The target is the Mut7-C RNAse domain-containing protein from Poribacteria bacterium.

Target sequence: MLGASDPKFLADENVGKLGRWLRILGYDVAYQSPALDAQLALKALRENRIILTRDREFVERRMVERYLLLASQDPIEQLKQVIQTFHLKLDRNSFFTRCLDCNTAIESVPKAEVQSVVPDYVYRTQDQFHRCPTCNKLFWAGSHTTNFQDWLKRVNGT

Starting nanobody, numbered sequentially along the chain: QVQLVESGGGLVQTGGSLRLSCAASGRTSSIFAIGWFRQAPGKEREFVSSILGYSDSTFYANSVKGRFTISRDNAKNTVYLQMNSLKAEDTAVYYCAAQTVPRSSQRKPSDYNYWGQGTQVTVSS

Modelled complex:
């Protein structure tokens, strides 16, 4: 038995906030809107993704074989369901390793290059910066910390 | 829409080894976990081991940890249970089961939707 691979997901347009939050945790989550149900089903099949949706009609399609129907409209309850069902790890080393908008791995950027584009407090207190190579957004430790920690407390049901 | 066929059971002496196979067919992409259970005469079916279909995570009953190893060959749609250091109390019918409705647990028979026919394992002294 060699190292574990994490599951990959596809989020339906009606659960986009869930998809973004799973990306915060470091999971690979496809999201495509607008898209036809058939296009999403084919993408999930080709890329070996688990579909996350509240739409029963969507999952009744023949091509949809791996899915989770989400019981709640509340994104926090949706995330709890996904974490518990798939035994997802809440590993702090994986947090904020993916762009929330692009699903691409973020890349290290030299600190000197961001001095003029981040708040002075952030520049003085952070040593490591990352950038999405697709959309060029900057990330650093704590860029979502206040809301994320409160959110993580609400999600973490052990 | 999933069929499971176990093989590899038989008679073996205490301390011996067997490898069970569970060949899956049908809609195997819908499988979230494969589990092994066993049932001795007069006892309820008990959890032995399971493996997730979407990751390499494995689980074991305490009674078999260190002696049994579950593994997967995705090319053959087959899950194996390698049973080493067999004891008389391992004597049972062994069943392979598939979870096709995802659940947070893989340890109870009720967590599984499809079952194989079972294969007898007998450990003699």
């Amino acid at each position: 038995m060699l190292g574990a691979s994490d599951p990959k997901f596809l989020a339906d347009e009606n659960v986009g906030k869930l998809g973004r939050w799973l990306r915060i945790l470091g999971y690979d989550v496809a999201y495509q809107s607008p898209a036809l149900d058939a296009q999403l089903a084919l993408k999930a099949l080709r890329e070996n993704r688990i579909i996350l949706t509240r739409d029963r009609e969507f999952v009744e399609r023949r091509m949809v074989e791996r899915y989770l129907l989400l019981a709640s409209q509340d994104p926090i309850e949706q995330l709890k369901q996904v974490i518990q069902t798939f035994h997802l790890k809440l590993d702090r080393n994986s947090f904020f390793t993916r762009c929330l908008d692009c699903n691409t791995a973020i890349e290290s950027v030299p600190k000197a290059e961001v001095q003029s584009v981040v708040p002075d407090y952030v520049y003085r207190t952070q040593d490591q910066f990352h950038r999405c190579p697709t959309c060029n957004k900057l990330f650093w430790a704590g860029s979502h910390t206040t809301n994320f920690q409160d959110w993580l407390k609400r999600v973490n049901g052990t | 829409q999933v069929q499971l066929v176990e093989s590899g059971g038989g008679l073996v002496q205490t301390g011996g080894s067997l490898r069970l196979s569970c060949a899956a067919s049908g809609r195997t992409s819908s499988i979230f976990a494969i589990g092994w259970f066993r049932q001795a005469p007069g006892k309820e079916r008990e959890f032995v081991s399971s493996i997730l279909g979407y990751s390499d995570s494995t689980f074991y009953a305490n009674s078999v940890k260190g002696r049994f190893t579950i593994s997967r060959d995705n090319a053959k749609n087959t899950v194996y249970l390698q049973m080493n250091s067999l004891k008389a109390e391992d004597t049972a019918v062994y069943y392979c089961a598939a979870q096709t409705v995802p659940r947070s647990s893989q340890r109870k028979p009720s967590d599984y939707n499809y079952w194989g026919q079972g294969t007898q394992v007998t450990v003699s002294s």

None of these binders has been made or assayed, so all structures and effects on binding are predictions.

The first step is S30N in CDR1, and predicted affinity decreases sharply. In the starting design, which serves as the reference until a variant improves on it, Ser30 only grazes the target's Glu65 and Arg66. With asparagine there, the binder cannot be placed reliably. The position may have little room for a larger side chain.

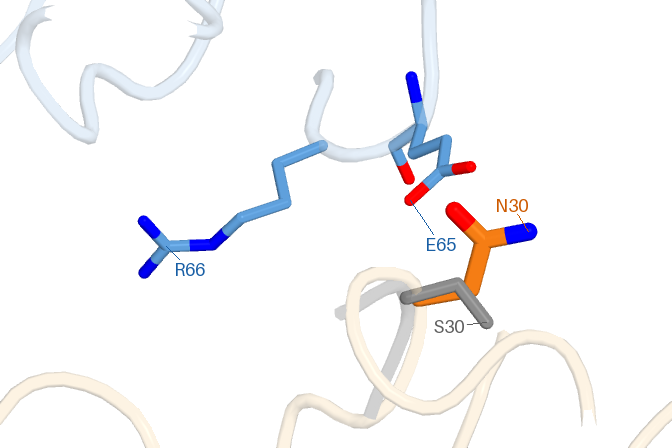
S30N near Glu65 and Arg66, with the variant laid onto the reference pose, the old side chain gray, the new one orange and target residues blue. These views use one predicted model apiece and draw its polar contacts as dashes; only those that persist from model to model count as bonds in the text.

With S57R in CDR2, predicted affinity increases, and the variant becomes the reference. Ser57 has no consistent contact with the target, whereas the longer arginine just reaches the target's His87. So light a touch does not clearly explain the gain.

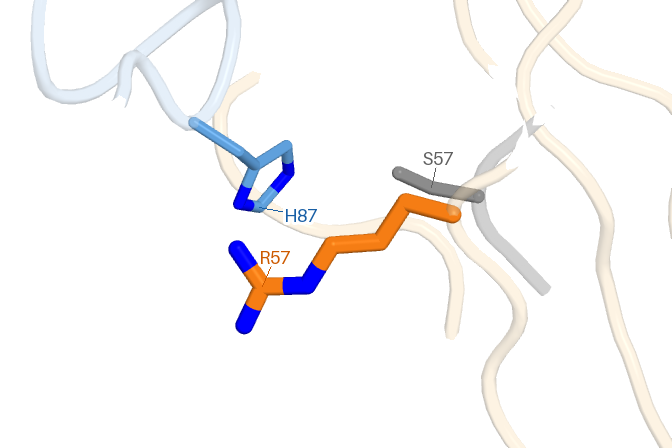
S57R beside the target's His87.

S30D brings a large decrease in predicted affinity. The reference's Ser30 rests against the target's Glu65, while the aspartate variant has no dependable modelled position. Repulsion between carboxylates could contribute, but neutral asparagine also fares badly, so charge is unlikely to be the whole cause.

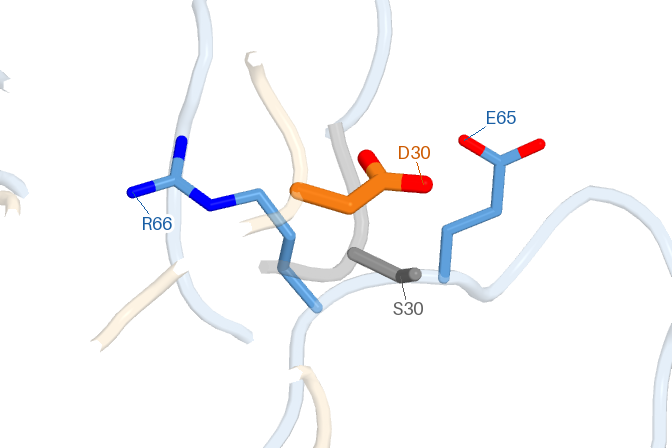
S30D with the target's Glu65 and Arg66.

D56E in CDR2 leaves predicted affinity about the same. Asp56 brushes the target's Ser5, and the longer glutamate lies against neighbouring Ala4 instead. The binder's Asn74 also meets the target's Leu2 and hydrogen-bonds to its backbone. These contacts with the target's N-terminal stretch seem to offer no net benefit, and Asp56 stays.

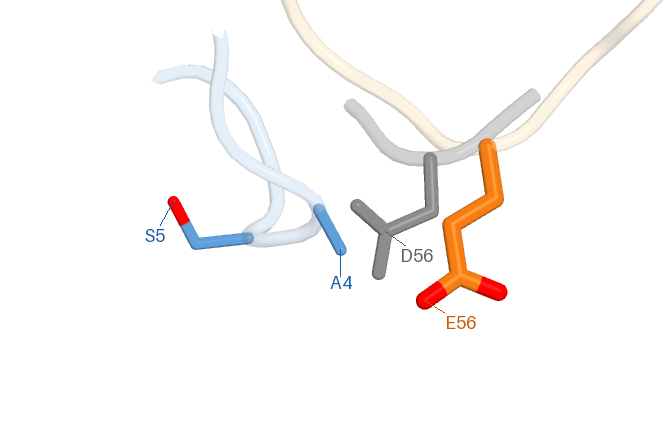
D56E near the target's Ala4 and Ser5.

Predicted affinity decreases with S55D, one position earlier in CDR2. Serine lightly touches the target's Ser5, and aspartate skims Gly3, Ala4 and Ser5. None of these target side chains offers a positive charge, so the carboxylate may give up some surrounding water for little in return.

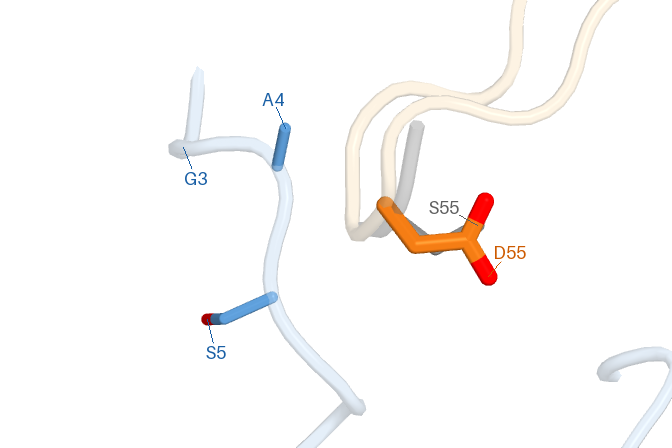
S55D alongside the target's Gly3, Ala4 and Ser5.

The next step, F32Y in CDR1, decreases predicted affinity greatly. Phe32 nestles against the target's Ile50, Arg66 and Phe86. Tyrosine keeps the Arg66 and Phe86 contacts and hydrogen-bonds to the backbone of the target's Tyr67, but loses Ile50. The added hydroxyl probably disturbs a nonpolar fit that is worth more than the new bond.

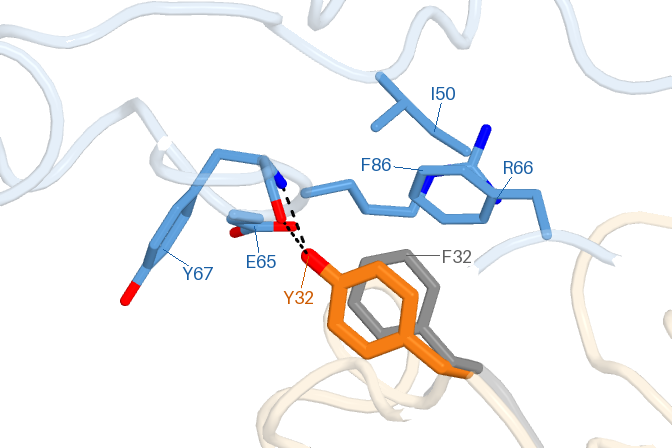
F32Y among the target's Ile50, Arg66, Tyr67 and Phe86.

In CDR3, P102S causes a steep decrease in predicted affinity. The ring of Pro102 sits against Thr85 and Phe86 on a target helix, and the serine variant yields no trustworthy arrangement of the complex. A polar hydroxyl is plausibly a poor partner for the target's aromatic ring.

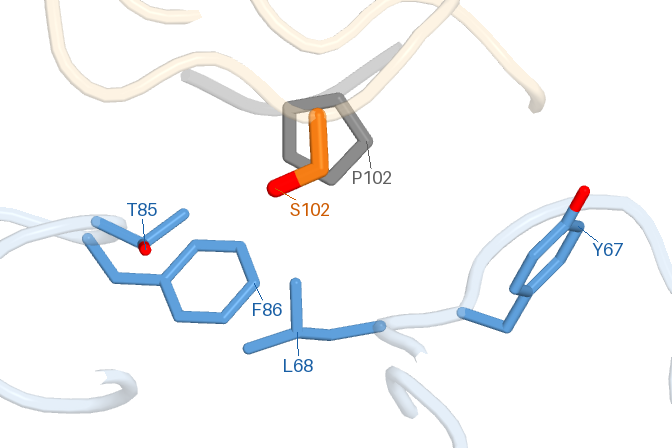
P102S laid onto the reference pose, with the target's Tyr67, Leu68, Thr85 and Phe86.

S29G in CDR1 increases predicted affinity and joins S57R in the reference. Ser29 hydrogen-bonds to the target's Glu65, whereas glycine only brushes Glu65 and Arg66. The binder's Arg27 also gives up its packing and salt bridge with Glu65, bonding instead to the backbone of the target's Val64. Meanwhile, the backbones of binder residues Ile31 and Gly53 gain hydrogen bonds to the target's Arg66. Glycine's conformational freedom may let the loop settle into this arrangement, which appears to outweigh the losses at Glu65.

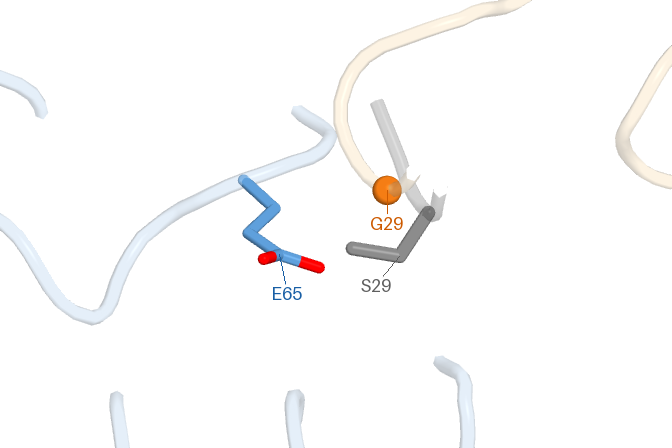
S29G next to the target's Glu65.

With Y54L in CDR2, predicted affinity decreases markedly. Tyr54 spans the target's Pro7, Ile50 and Phe86, a nonpolar patch assembled from a loop, a strand and a helix. The leucine variant's placement is uncertain, so its contacts cannot be read, but hydrophobic character alone seems insufficient to replace the broad ring.

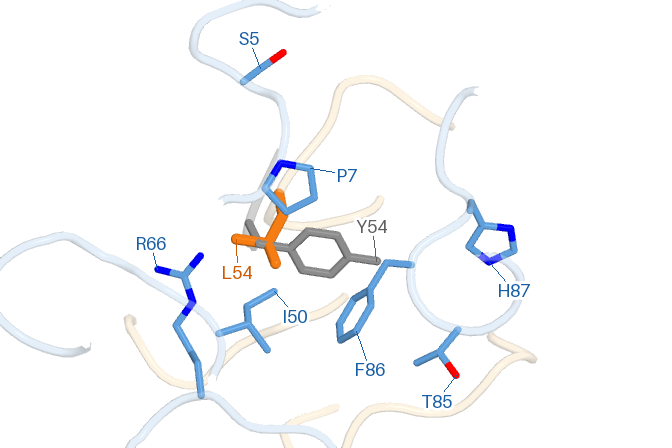
Y54L with surrounding target residues, including Pro7, Ile50 and Phe86.

A large decrease in predicted affinity follows Q106Y in CDR3. Gln106 hydrogen-bonds to the target's His87, while tyrosine simply leans on it. The binder also shifts, so that its Phe59 leaves His87 and its Tyr54 meets the target's Arg66. The bulky ring probably both removes a useful polar link and displaces the surrounding interface.

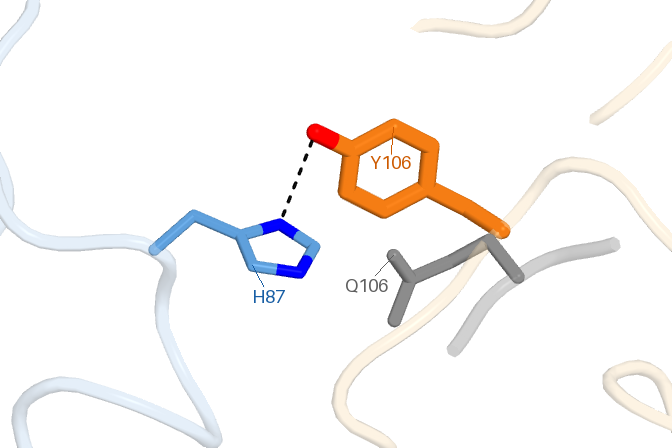
Q106Y beside the target's His87.

P102L decreases predicted affinity sharply. In the current reference, Pro102 lies against the target's Leu68 and Phe86, but with leucine no reliable binding mode emerges. Since leucine is nonpolar too, its greater bulk is a likely difficulty.

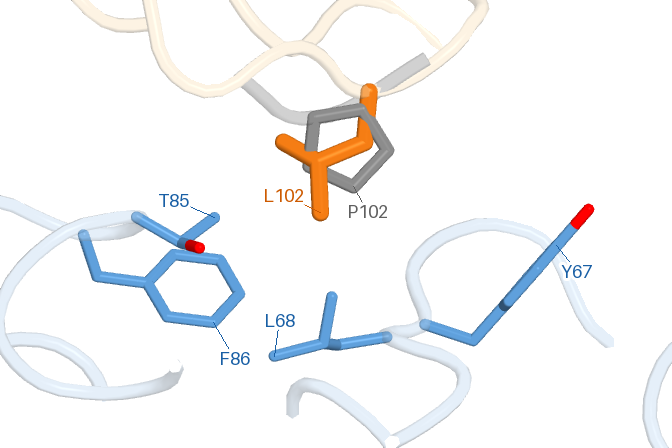
P102L near the target's Tyr67, Leu68, Thr85 and Phe86.

For Y54I, predicted affinity decreases by a wide margin. Isoleucine still contacts the target's Ile50 and Phe86 but does not reach Pro7. The hydrogen bond from the binder's Ile31 backbone to the target's Arg66 also disappears, although binder Leu52 gains contact with target His87. Together with Y54L, this suggests that branched aliphatic side chains lack the reach or flat shape this patch needs.

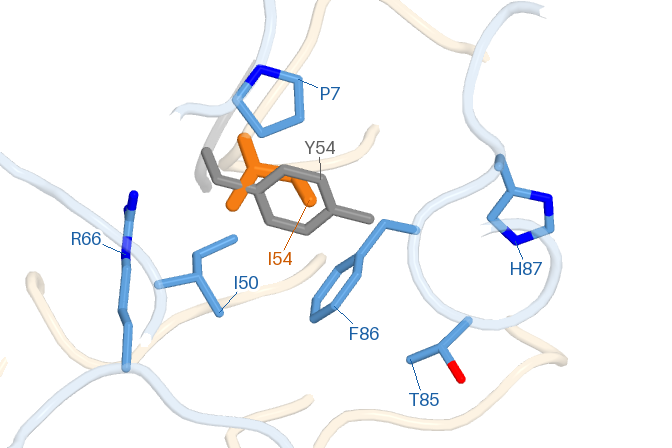
Y54I among the target's Pro7, Ile50, Arg66, Phe86 and His87.

The mutation S30Y strongly decreases predicted affinity. Tyrosine presses against the target's Glu65 and Arg66, which serine only grazes. The binder's Arg27 regains its salt bridge with Glu65, and its Leu52 meets the target's His87. However, Arg27 loses its hydrogen bonds to the target backbone at Arg62 and Val64, and binder Ile31 loses its bond to Arg66. Asparagine, aspartate and tyrosine are all larger than serine, so added bulk here may distort the loop.

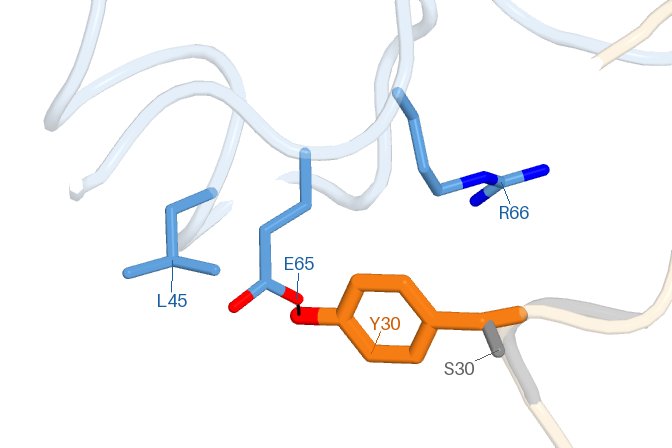
S30Y with the target's Leu45, Glu65 and Arg66, the reference binder laid onto the variant's pose.

Predicted affinity increases with P102A, which is carried into the reference. Proline contacts the target's Leu68 and Phe86, and alanine retains only Phe86, so the contacts alone do not account for the gain. Read alongside polar serine and bulky leucine, the result suggests that the site suits a small nonpolar residue and does not depend on proline's rigidity.

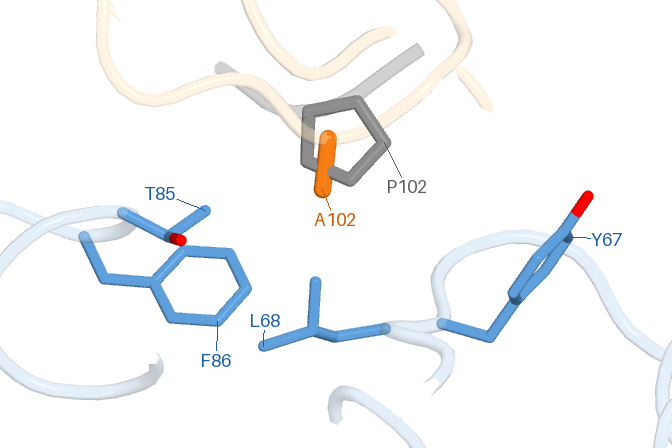
P102A near the target's Tyr67, Leu68, Thr85 and Phe86.

After I34M in CDR1, predicted affinity is essentially unchanged, and the reference keeps Ile34. Neither side chain makes lasting contact with the target, which is consistent with a tolerated hydrophobic exchange outside the interface.

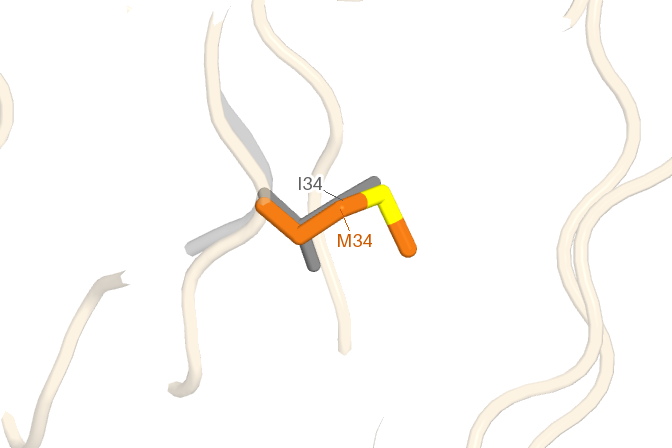
I34M, with no target residue close enough to be drawn.

R27E, also in CDR1, produces a large decrease in predicted affinity. Arg27 hydrogen-bonds to the target backbone at Arg62 and Val64, whereas glutamate finds no stable contact. A carboxylate cannot donate hydrogen bonds to backbone carbonyls as arginine does, and it may also be repelled by the target's nearby Glu65.

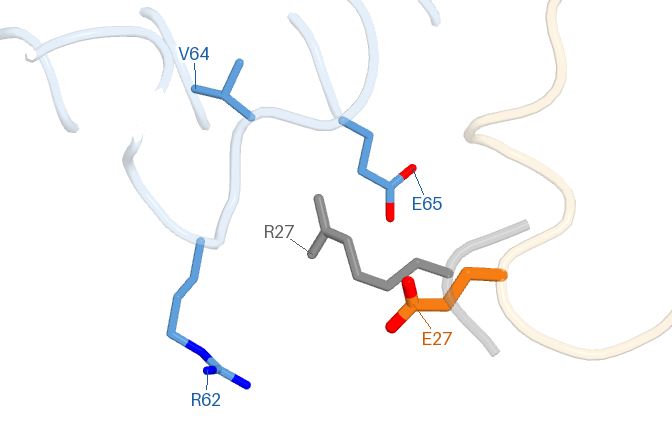
R27E with the target's Arg62, Val64 and Glu65.

The best design overall carries S29G/S57R/P102A, with a confidently modelled interface and a large increase in predicted affinity over the start.

Final sequence: QVQLVESGGGLVQTGGSLRLSCAASGRTGSIFAIGWFRQAPGKEREFVSSILGYSDRTFYANSVKGRFTISRDNAKNTVYLQMNSLKAEDTAVYYCAAQTVARSSQRKPSDYNYWGQGTQVTVSS

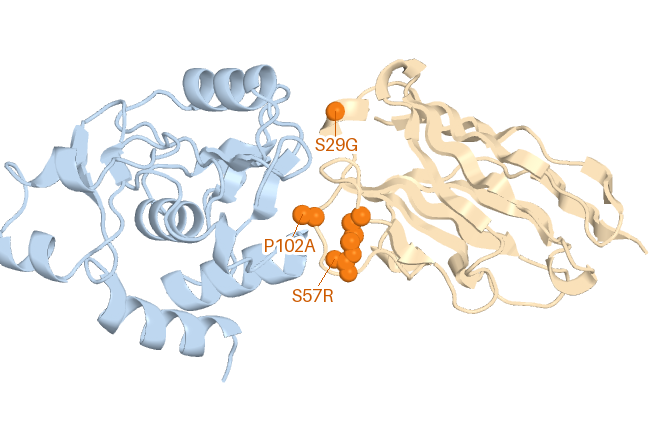
The whole final complex, with the target pale blue, the binder pale orange and the S29G/S57R/P102A positions as orange spheres.

The predictions favor a binder that covers the target's nonpolar patch around Ile50 and Phe86 with aromatic rings. Binder Phe32 fits there best without an added hydroxyl, and Tyr54 extends the coverage to the target's Pro7. Beside them, position 102 calls for a small nonpolar side chain against Phe86, with alanine the best of those tried.

Around that core, the favored design relies on hydrogen bonds. Its Arg27 supplies a long donor to the target backbone at Arg62 and Val64, and the backbones of its Ile31 and Gly53 engage the target's Arg66. Glycine at 29 and serine at 30 appear to support this arrangement. The target's His87 takes a hydrogen bond from binder Gln106 and packing from Phe59, and arginine is preferred to serine at nearby position 57, though the reason is unclear.

The predictions argue against larger residues at binder position 30, tyrosine at 32 or 106, branched aliphatic residues at 54, polar or bulky ones at 102, and acidic ones at 27 or, less severely, 55. Added contacts are a poor guide by themselves, since several variants gain them while disrupting the existing fit and lose predicted affinity.